Mutations in a nanobody designed against a bacterial DUF4404 domain-containing protein

Target, a bacterial DUF4404 domain-containing protein: MIQNTLNKIEERLKKTETVTEENRSELLNLVSELKGEIEELSKTHTEHAESITGFAAISTREATRQEKNPALLQLSIDGLAASVEGFETSHPTLVGVVNRICSMLANLGI

Starting nanobody, numbered sequentially along the chain: DVQLQESGGGLVQAGGSLRLSCAASGSISSFFSSGWWRQAPGKEREFVARITKDGTTSLADSVKGRFTISIDSAENTLALQMNRLKPEDTAVYYCFAVSRGLYWGQGTQVTVSS

A model of the two together, with the target as the first chain:
């Protein structure tokens, strides 16, 4: 259900009132790129693709909720960042997209 | 998978100190981050302290100045030094580690008597 989870992330980003239009547009673009990278990764690294997708969903929800829990957001962003460790050489685009998402979500939690 | 084991909990009088340790099955200095959460009876669990592999630390406001988190590479353990303990620090303390997943220990009880 990886693609269904990614679609739910997009739906939340489109509807949330807690982000600027500039940030919404950039995050939606990054999630669109992530969907392509995850589709390819899942062919050979299914469990990693599931972990990346799961942490992306949790971190997006925590970054966009009205009542923030900063410690839980940080934990989820740590998980998202850690989920792509080791892919820097083999999947540099995936790592770049995820790191950019982590940075943007961390800024939303401030 | 990473396995975590806490130790060092116990009963201590207010104003006292304890040092918690967390042993890991993998190299603890290689984890993306690690740290401690705690849960008092009838309360939601709460963040205590976090350390990243580059040594950056974060502590909850309620423990800043009293608690210190560190990694002991020689013993392959995560430590939480708790000084000037208060009764409100009474809780089960859980070690966590973030690697390719999120891993938790089983918890160690800390009881601070007045």
């Amino acid at each position: 259900m990886i693609q269904n989870t990614l679609n739910k992330i997009e739906e939340r980003l489109k509807k949330t009132e807690t982000v600027t239009e500039e940030n919404r547009s950039e995050l939606l673009n990054l999630v669109s790129e992530l969907k392509g990278e995850i589709e390819e990764l899942s062919k050979t690294h299914t469990e990693h693709a599931e972990s990346i997708t799961g942490f992306a969903a949790i971190s997006t929800r925590e970054a966009t909720r009205q009542e923030k829990n900063p410690a839980l957001l940080q934990l989820s962003i740590d998980g998202l960042a850690a989920s792509v460790e080791g892919f820097e050489t083999s999947h540099p685009t995936l790592v770049g997209v995820v790191n950019r998402i982590c940075s943007m979500l961390a800024n939303l939690g401030i | 998978d990473v396995q975590l084991q806490e130790s060092g909990g116990g009963l201590v009088q207010a104003g006292g100190s304890l040092r918690l340790s967390c042993a890991a099955s993998g190299s603890i200095s290689s984890f993306f981050s690690s740290g401690w959460w705690r849960q008092a009876p009838g309360k939601e669990r709460e963040f205590v302290a976090r350390i990243t592999k580059d040594g950056t630390t974060s502590l909850a406001d309620s423990v800043k100045g009293r608690f210190t988190i560190s990694i002991d590479s020689a013993e392959n353990t995560l430590a939480l030094q708790m000084n000037r303990l208060k009764p409100e620090d009474t809780a089960v303390y859980y070690c966590f580690a973030v690697s390719r997943g999120l891993y938790w220990g089983q918890g160690t009880q800390v009881t601070v008597s007045s």

All structures and effects described here were predicted by computation, and none was measured in an experiment.

The first variant combined Lys53 to Arg in CDR2 with Gly101 to Asn in CDR3, and it was predicted to bind more tightly. Arg53 kept the salt bridge that lysine had made with target Glu85. Gly101 had only grazed target Phe55, and Asn101 had no stable contact, so the contacts did not explain the gain. Both mutations entered the parent sequence, the best design so far and the basis for the next variant.

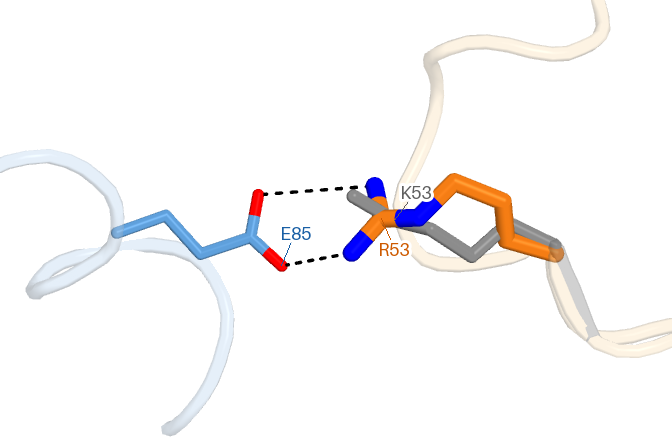
Lys53 to Arg beside target Glu85, with the old side chain in gray, the new one in orange and the target residue in blue. In every panel, a dashed line is a polar contact in that particular model; the discussion ignores those that don't recur across predictions.

Leu102 to Tyr, in CDR3, was predicted to be strongly deleterious. Leucine had made a hydrophobic contact with target Leu75, whereas the tyrosine variant could not be placed reliably on the target. A larger, rigid ring with a polar hydroxyl may have fitted this nonpolar spot poorly.

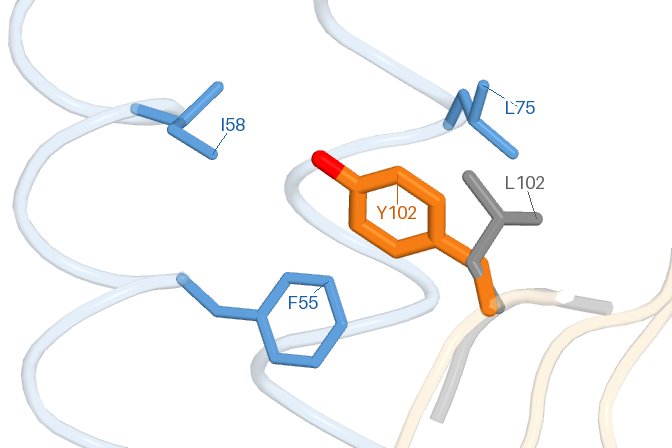
Leu102 to Tyr, with target Phe55, Ile58 and Leu75.

With Leu102 to Phe, the nanobody was predicted to bind more weakly. The ring lay against target Phe55 as well as Leu75, so added contact did not mean a better design. Both aromatic replacements lost to leucine, which suggested that shape mattered here and that the hydroxyl of tyrosine carried a further cost. Leu102 stayed.

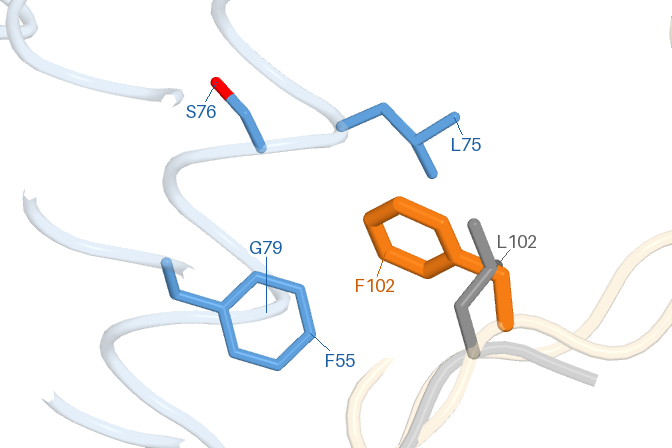
Leu102 to Phe, with target Phe55, Leu75, Ser76 and Gly79.

The reversion Arg53 to Lys was predicted to be neutral. Either positive side chain formed a salt bridge with target Glu85. This variant also separated the first pair of mutations: since lysine served about as well as arginine, the earlier gain probably came from Asn101. The parent sequence kept Arg53.

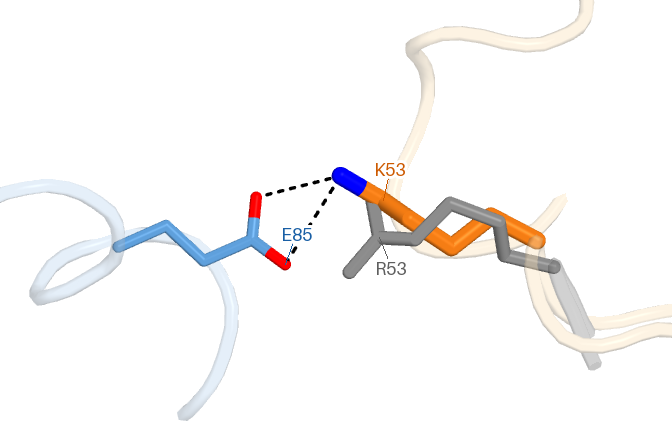
Arg53 to Lys, with target Glu85.

Ser33 to Lys, in CDR1, gave a variant predicted to bind much more weakly. The small serine had formed a hydrogen bond with target Asp78. With lysine, the nanobody adopted a different pose, in which Lys33 hydrogen-bonded to the backbone of target Asn107 and rested against Asn107 and Ile110. A positive charge near an aspartate can look attractive, but the long side chain probably had no room in the original arrangement.

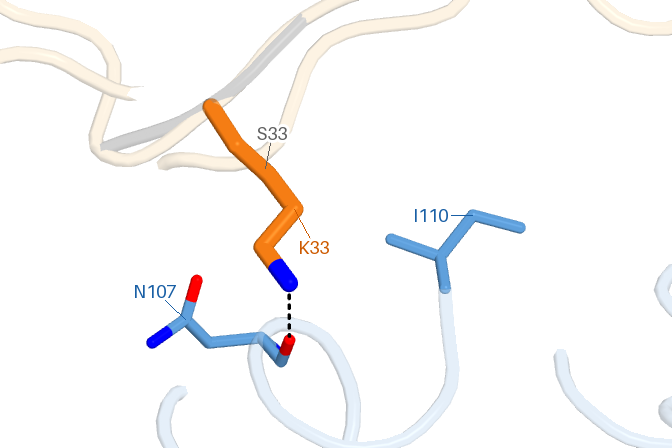
Ser33 to Lys, with target Asn107 and Ile110 and the parent nanobody superimposed on the variant's pose.

Together, Ser33 to Thr and Arg53 to Lys were predicted to be highly deleterious. In the parent sequence these positions bonded to target Asp78 and Glu85, respectively, but the variant had no dependable binding pose. Because Arg53 to Lys alone had been neutral, threonine was the likely cause. It retains a hydroxyl, but its extra methyl group may have crowded the site or turned that hydroxyl away from Asp78.

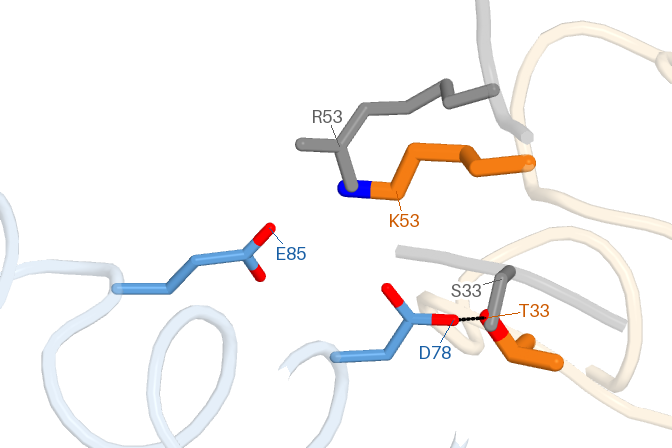
Ser33 to Thr and Arg53 to Lys, with target Asp78 and Glu85.

Arg100 to His, in CDR3, was predicted to be beneficial. Both residues lay against target His48 and used their backbone to hydrogen-bond with target Ser51, so the contacts offered no clear reason for the difference. A backbone bond can survive a change of side chain, and the shorter, mostly uncharged histidine may simply have been easier to accommodate. His100 joined the parent sequence.

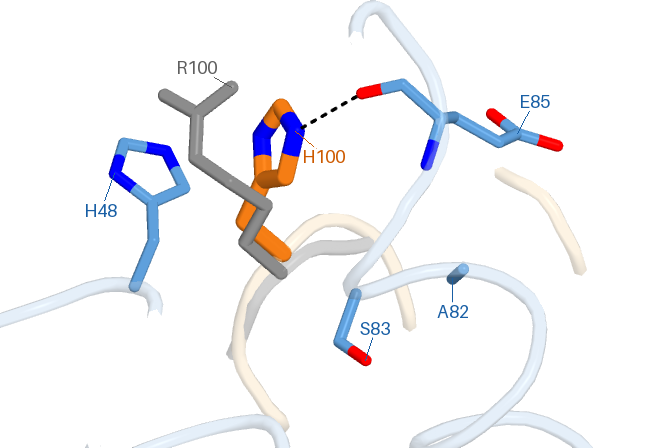
Arg100 to His, with target His48, Ala82, Ser83 and Glu85.

A variant carrying Ser33 to Thr and the CDR3 mutation Phe96 to Ser was predicted to bind far more weakly. Ser33 had hydrogen-bonded to target Asp78 and Phe96 had covered target Leu75, and with both replaced, no trustworthy complex emerged. A small polar serine would be a poor substitute for a ring against leucine. However, Thr33 was already suspect, so the cost of losing Phe96 could not be judged separately.

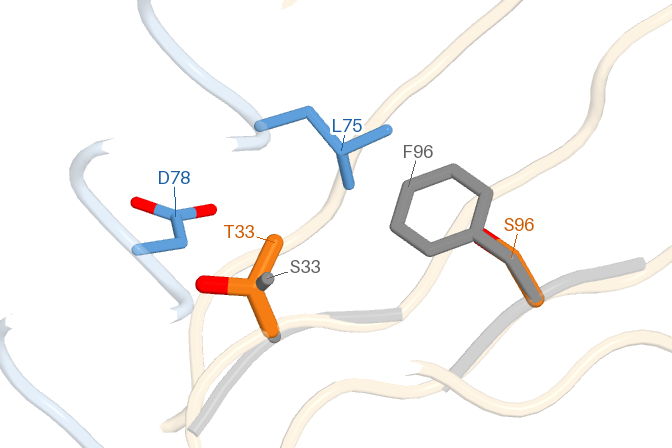
Ser33 to Thr and Phe96 to Ser, overlaid on the parent's pose, with target Leu75 and Asp78.

In CDR2, Arg50 to Gly was predicted to be strongly deleterious. Arginine had both leaned against target Gln74 and formed a salt bridge with target Asp78. Glycine has no side chain to do either job and also makes the backbone more flexible, which may explain why the variant's position on the target was uncertain.

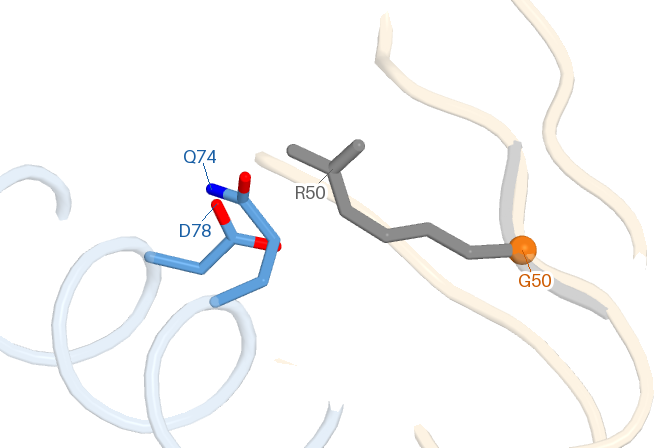
Arg50 to Gly, overlaid on the parent's pose, with target Gln74 and Asp78.

After the mutation Arg53 to Val, the nanobody was predicted to bind much more weakly. The salt bridge with target Glu85 disappeared, and the short, nonpolar valine found no lasting contact in its place. Set beside the neutral exchange for lysine, this suggested that position 53 needed a positive charge on a side chain long enough to reach the glutamate.

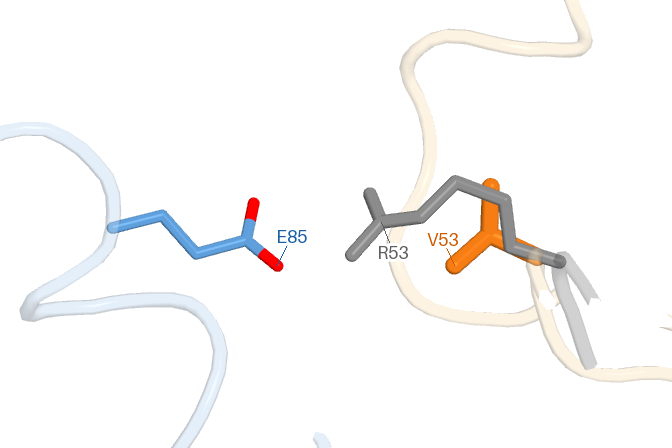
Arg53 to Val, with target Glu85.

The pairing of Phe32 to His, in CDR1, with Arg53 to Lys was predicted to be deleterious. Phe32 had lain across target Asp78, Ala81 and Ala82. Histidine still met Asp78 and Ala82, but touched Glu85 in place of Ala81. Lys53 maintained the salt bridge with Glu85, and the nanobody's framework residue Trp104 gained a contact with target Leu75. Given the earlier neutrality of Lys53, the loss probably came from histidine, whose smaller, more polar ring would cover the alanine methyl groups less well. Neither mutation was kept.

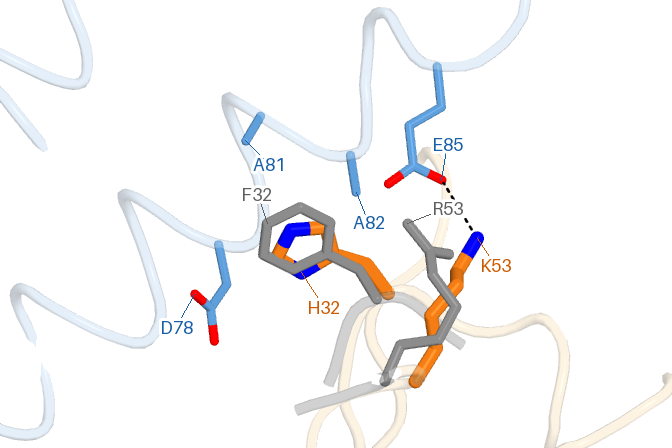
Phe32 to His and Arg53 to Lys, with target Asp78, Ala81, Ala82 and Glu85.

The Arg50 to Asn variant was predicted to bind far more weakly. Where arginine had engaged target Gln74 and Asp78, asparagine left the nanobody without a well-defined pose. Its amide can form hydrogen bonds, but the side chain is short and uncharged, so polarity alone appeared insufficient.

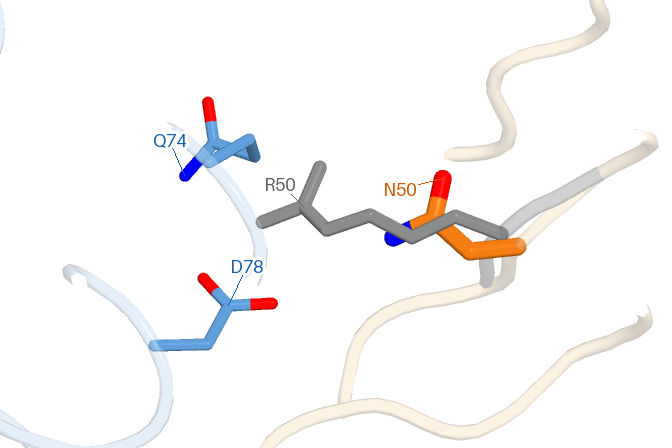
Arg50 to Asn, overlaid on the parent's pose, with target Gln74 and Asp78.

Arg50 to Tyr was predicted to be severely deleterious as well, and it yielded no reliable complex. Tyrosine offered bulk that might have rested against target Gln74, but no positive charge for target Asp78. Glycine, asparagine and tyrosine differ widely in size, so their shared inability to form the salt bridge was the simplest explanation for all three results. Arg50 remained.

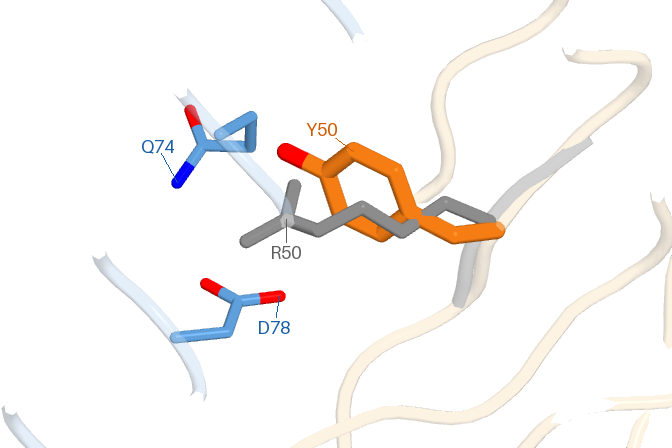
Arg50 to Tyr, overlaid on the parent's pose, with target Gln74 and Asp78.

With Ser99 to His, in CDR3, the nanobody was predicted to bind more tightly. Serine had only brushed target Gly79, Ala82 and Ser83, and His99 itself made no persistent contact. Its neighbors in the loop changed partners, however. His100 gave up its backbone hydrogen bond to target Ser51, formed a hydrogen bond to the backbone of target Ala82 and settled against target Glu85, while Leu102 gained contact with target Phe55. The benefit therefore seemed indirect, perhaps arising from a change in how CDR3 sat on the target. His99 was carried into the parent sequence.

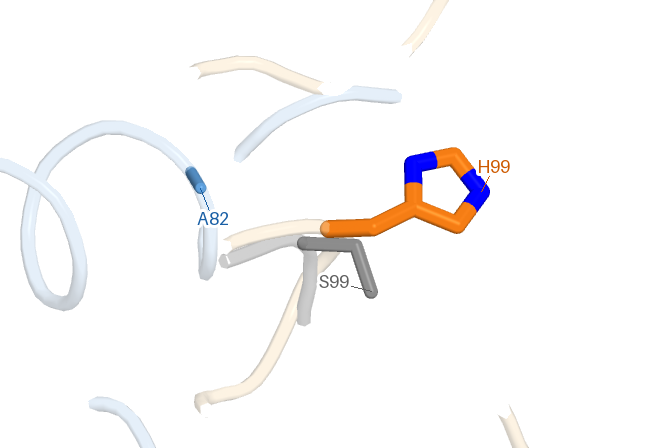
Ser99 to His, with target Ala82.

Phe32 to Lys was predicted to be highly deleterious. The phenyl ring had covered target Asp78, Ala81 and Ala82, and the lysine variant could not be positioned with any certainty. Although the acidic Asp78 and Glu85 of the target were nearby, a flexible, charged chain apparently could not replace a flat, nonpolar surface over the alanines.

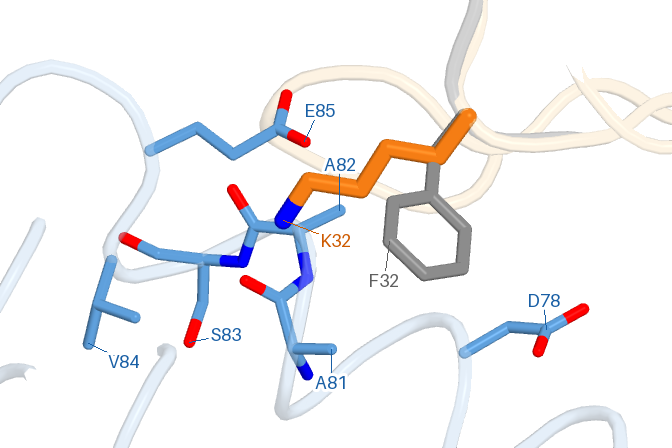
Phe32 to Lys, overlaid on the parent's pose, with target Asp78, Ala81, Ala82, Ser83, Val84 and Glu85.

Phe32 to Pro produced a variant predicted to bind much more weakly. No convincing pose was found once the ring over target Asp78, Ala81 and Ala82 was gone. Proline is largely nonpolar, but it has little reach and may also have distorted the CDR1 backbone. Of the replacements at this position, the aromatic histidine had cost the least, consistent with a preference for a broad, flat ring.

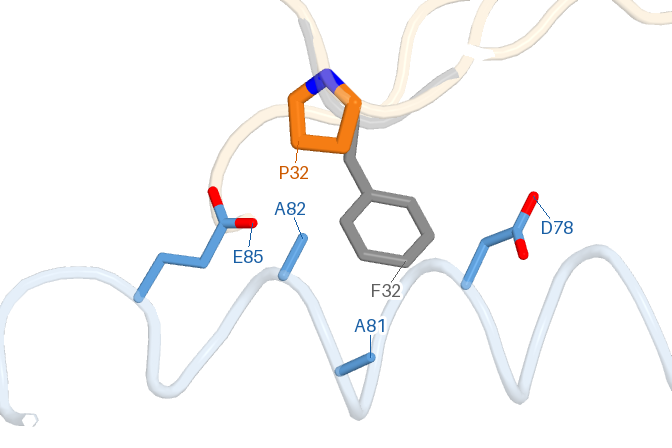
Phe32 to Pro, overlaid on the parent's pose, with target Asp78, Ala81, Ala82 and Glu85.

The best design overall carried Lys53 to Arg, Ser99 to His, Arg100 to His and Gly101 to Asn. It was predicted to bind far more tightly than the starting nanobody, and its interface was modelled with confidence.

Final nanobody: DVQLQESGGGLVQAGGSLRLSCAASGSISSFFSSGWWRQAPGKEREFVARITRDGTTSLADSVKGRFTISIDSAENTLALQMNRLKPEDTAVYYCFAVHHNLYWGQGTQVTVSS

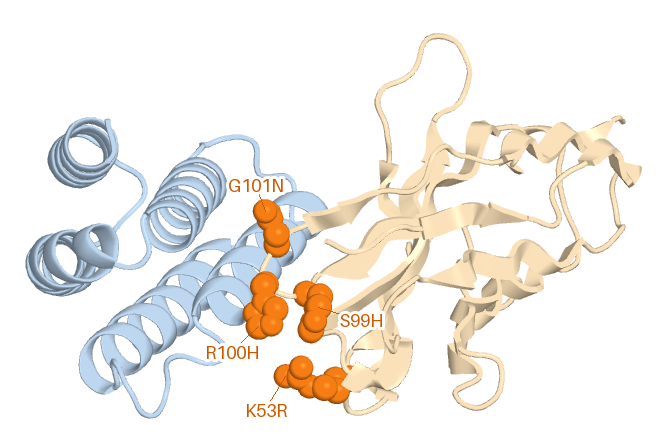
The whole final complex, with the target in pale blue, the nanobody in pale orange and the side chains that differ from the start as orange spheres.

Taken together, the predictions favored a binder that matched both the acidic and the nonpolar parts of a mostly helical target surface. Target Asp78 was best served by a salt bridge from Arg50 and a hydrogen bond from the small Ser33, with Val98 alongside. Target Glu85 called for a long, positive side chain at position 53, either arginine or lysine. A nonpolar aromatic ring at position 32 suited target Ala81 and Ala82, and leucine at position 102 suited target Phe55 and Leu75. The nanobody's Trp37, Phe96 and Trp104 also surrounded Leu75, while Trp37 and Phe47 covered target Ala71, although none of these residues was varied alone.

The predictions disfavored removing the positive charge at position 50 or 53, enlarging Ser33, replacing Phe32 with a polar residue or proline, and putting an aromatic ring at position 102. They favored keeping those anchors and adjusting CDR3 positions 99 to 101, where histidine, histidine and asparagine appeared to help without adding direct contacts of their own when introduced.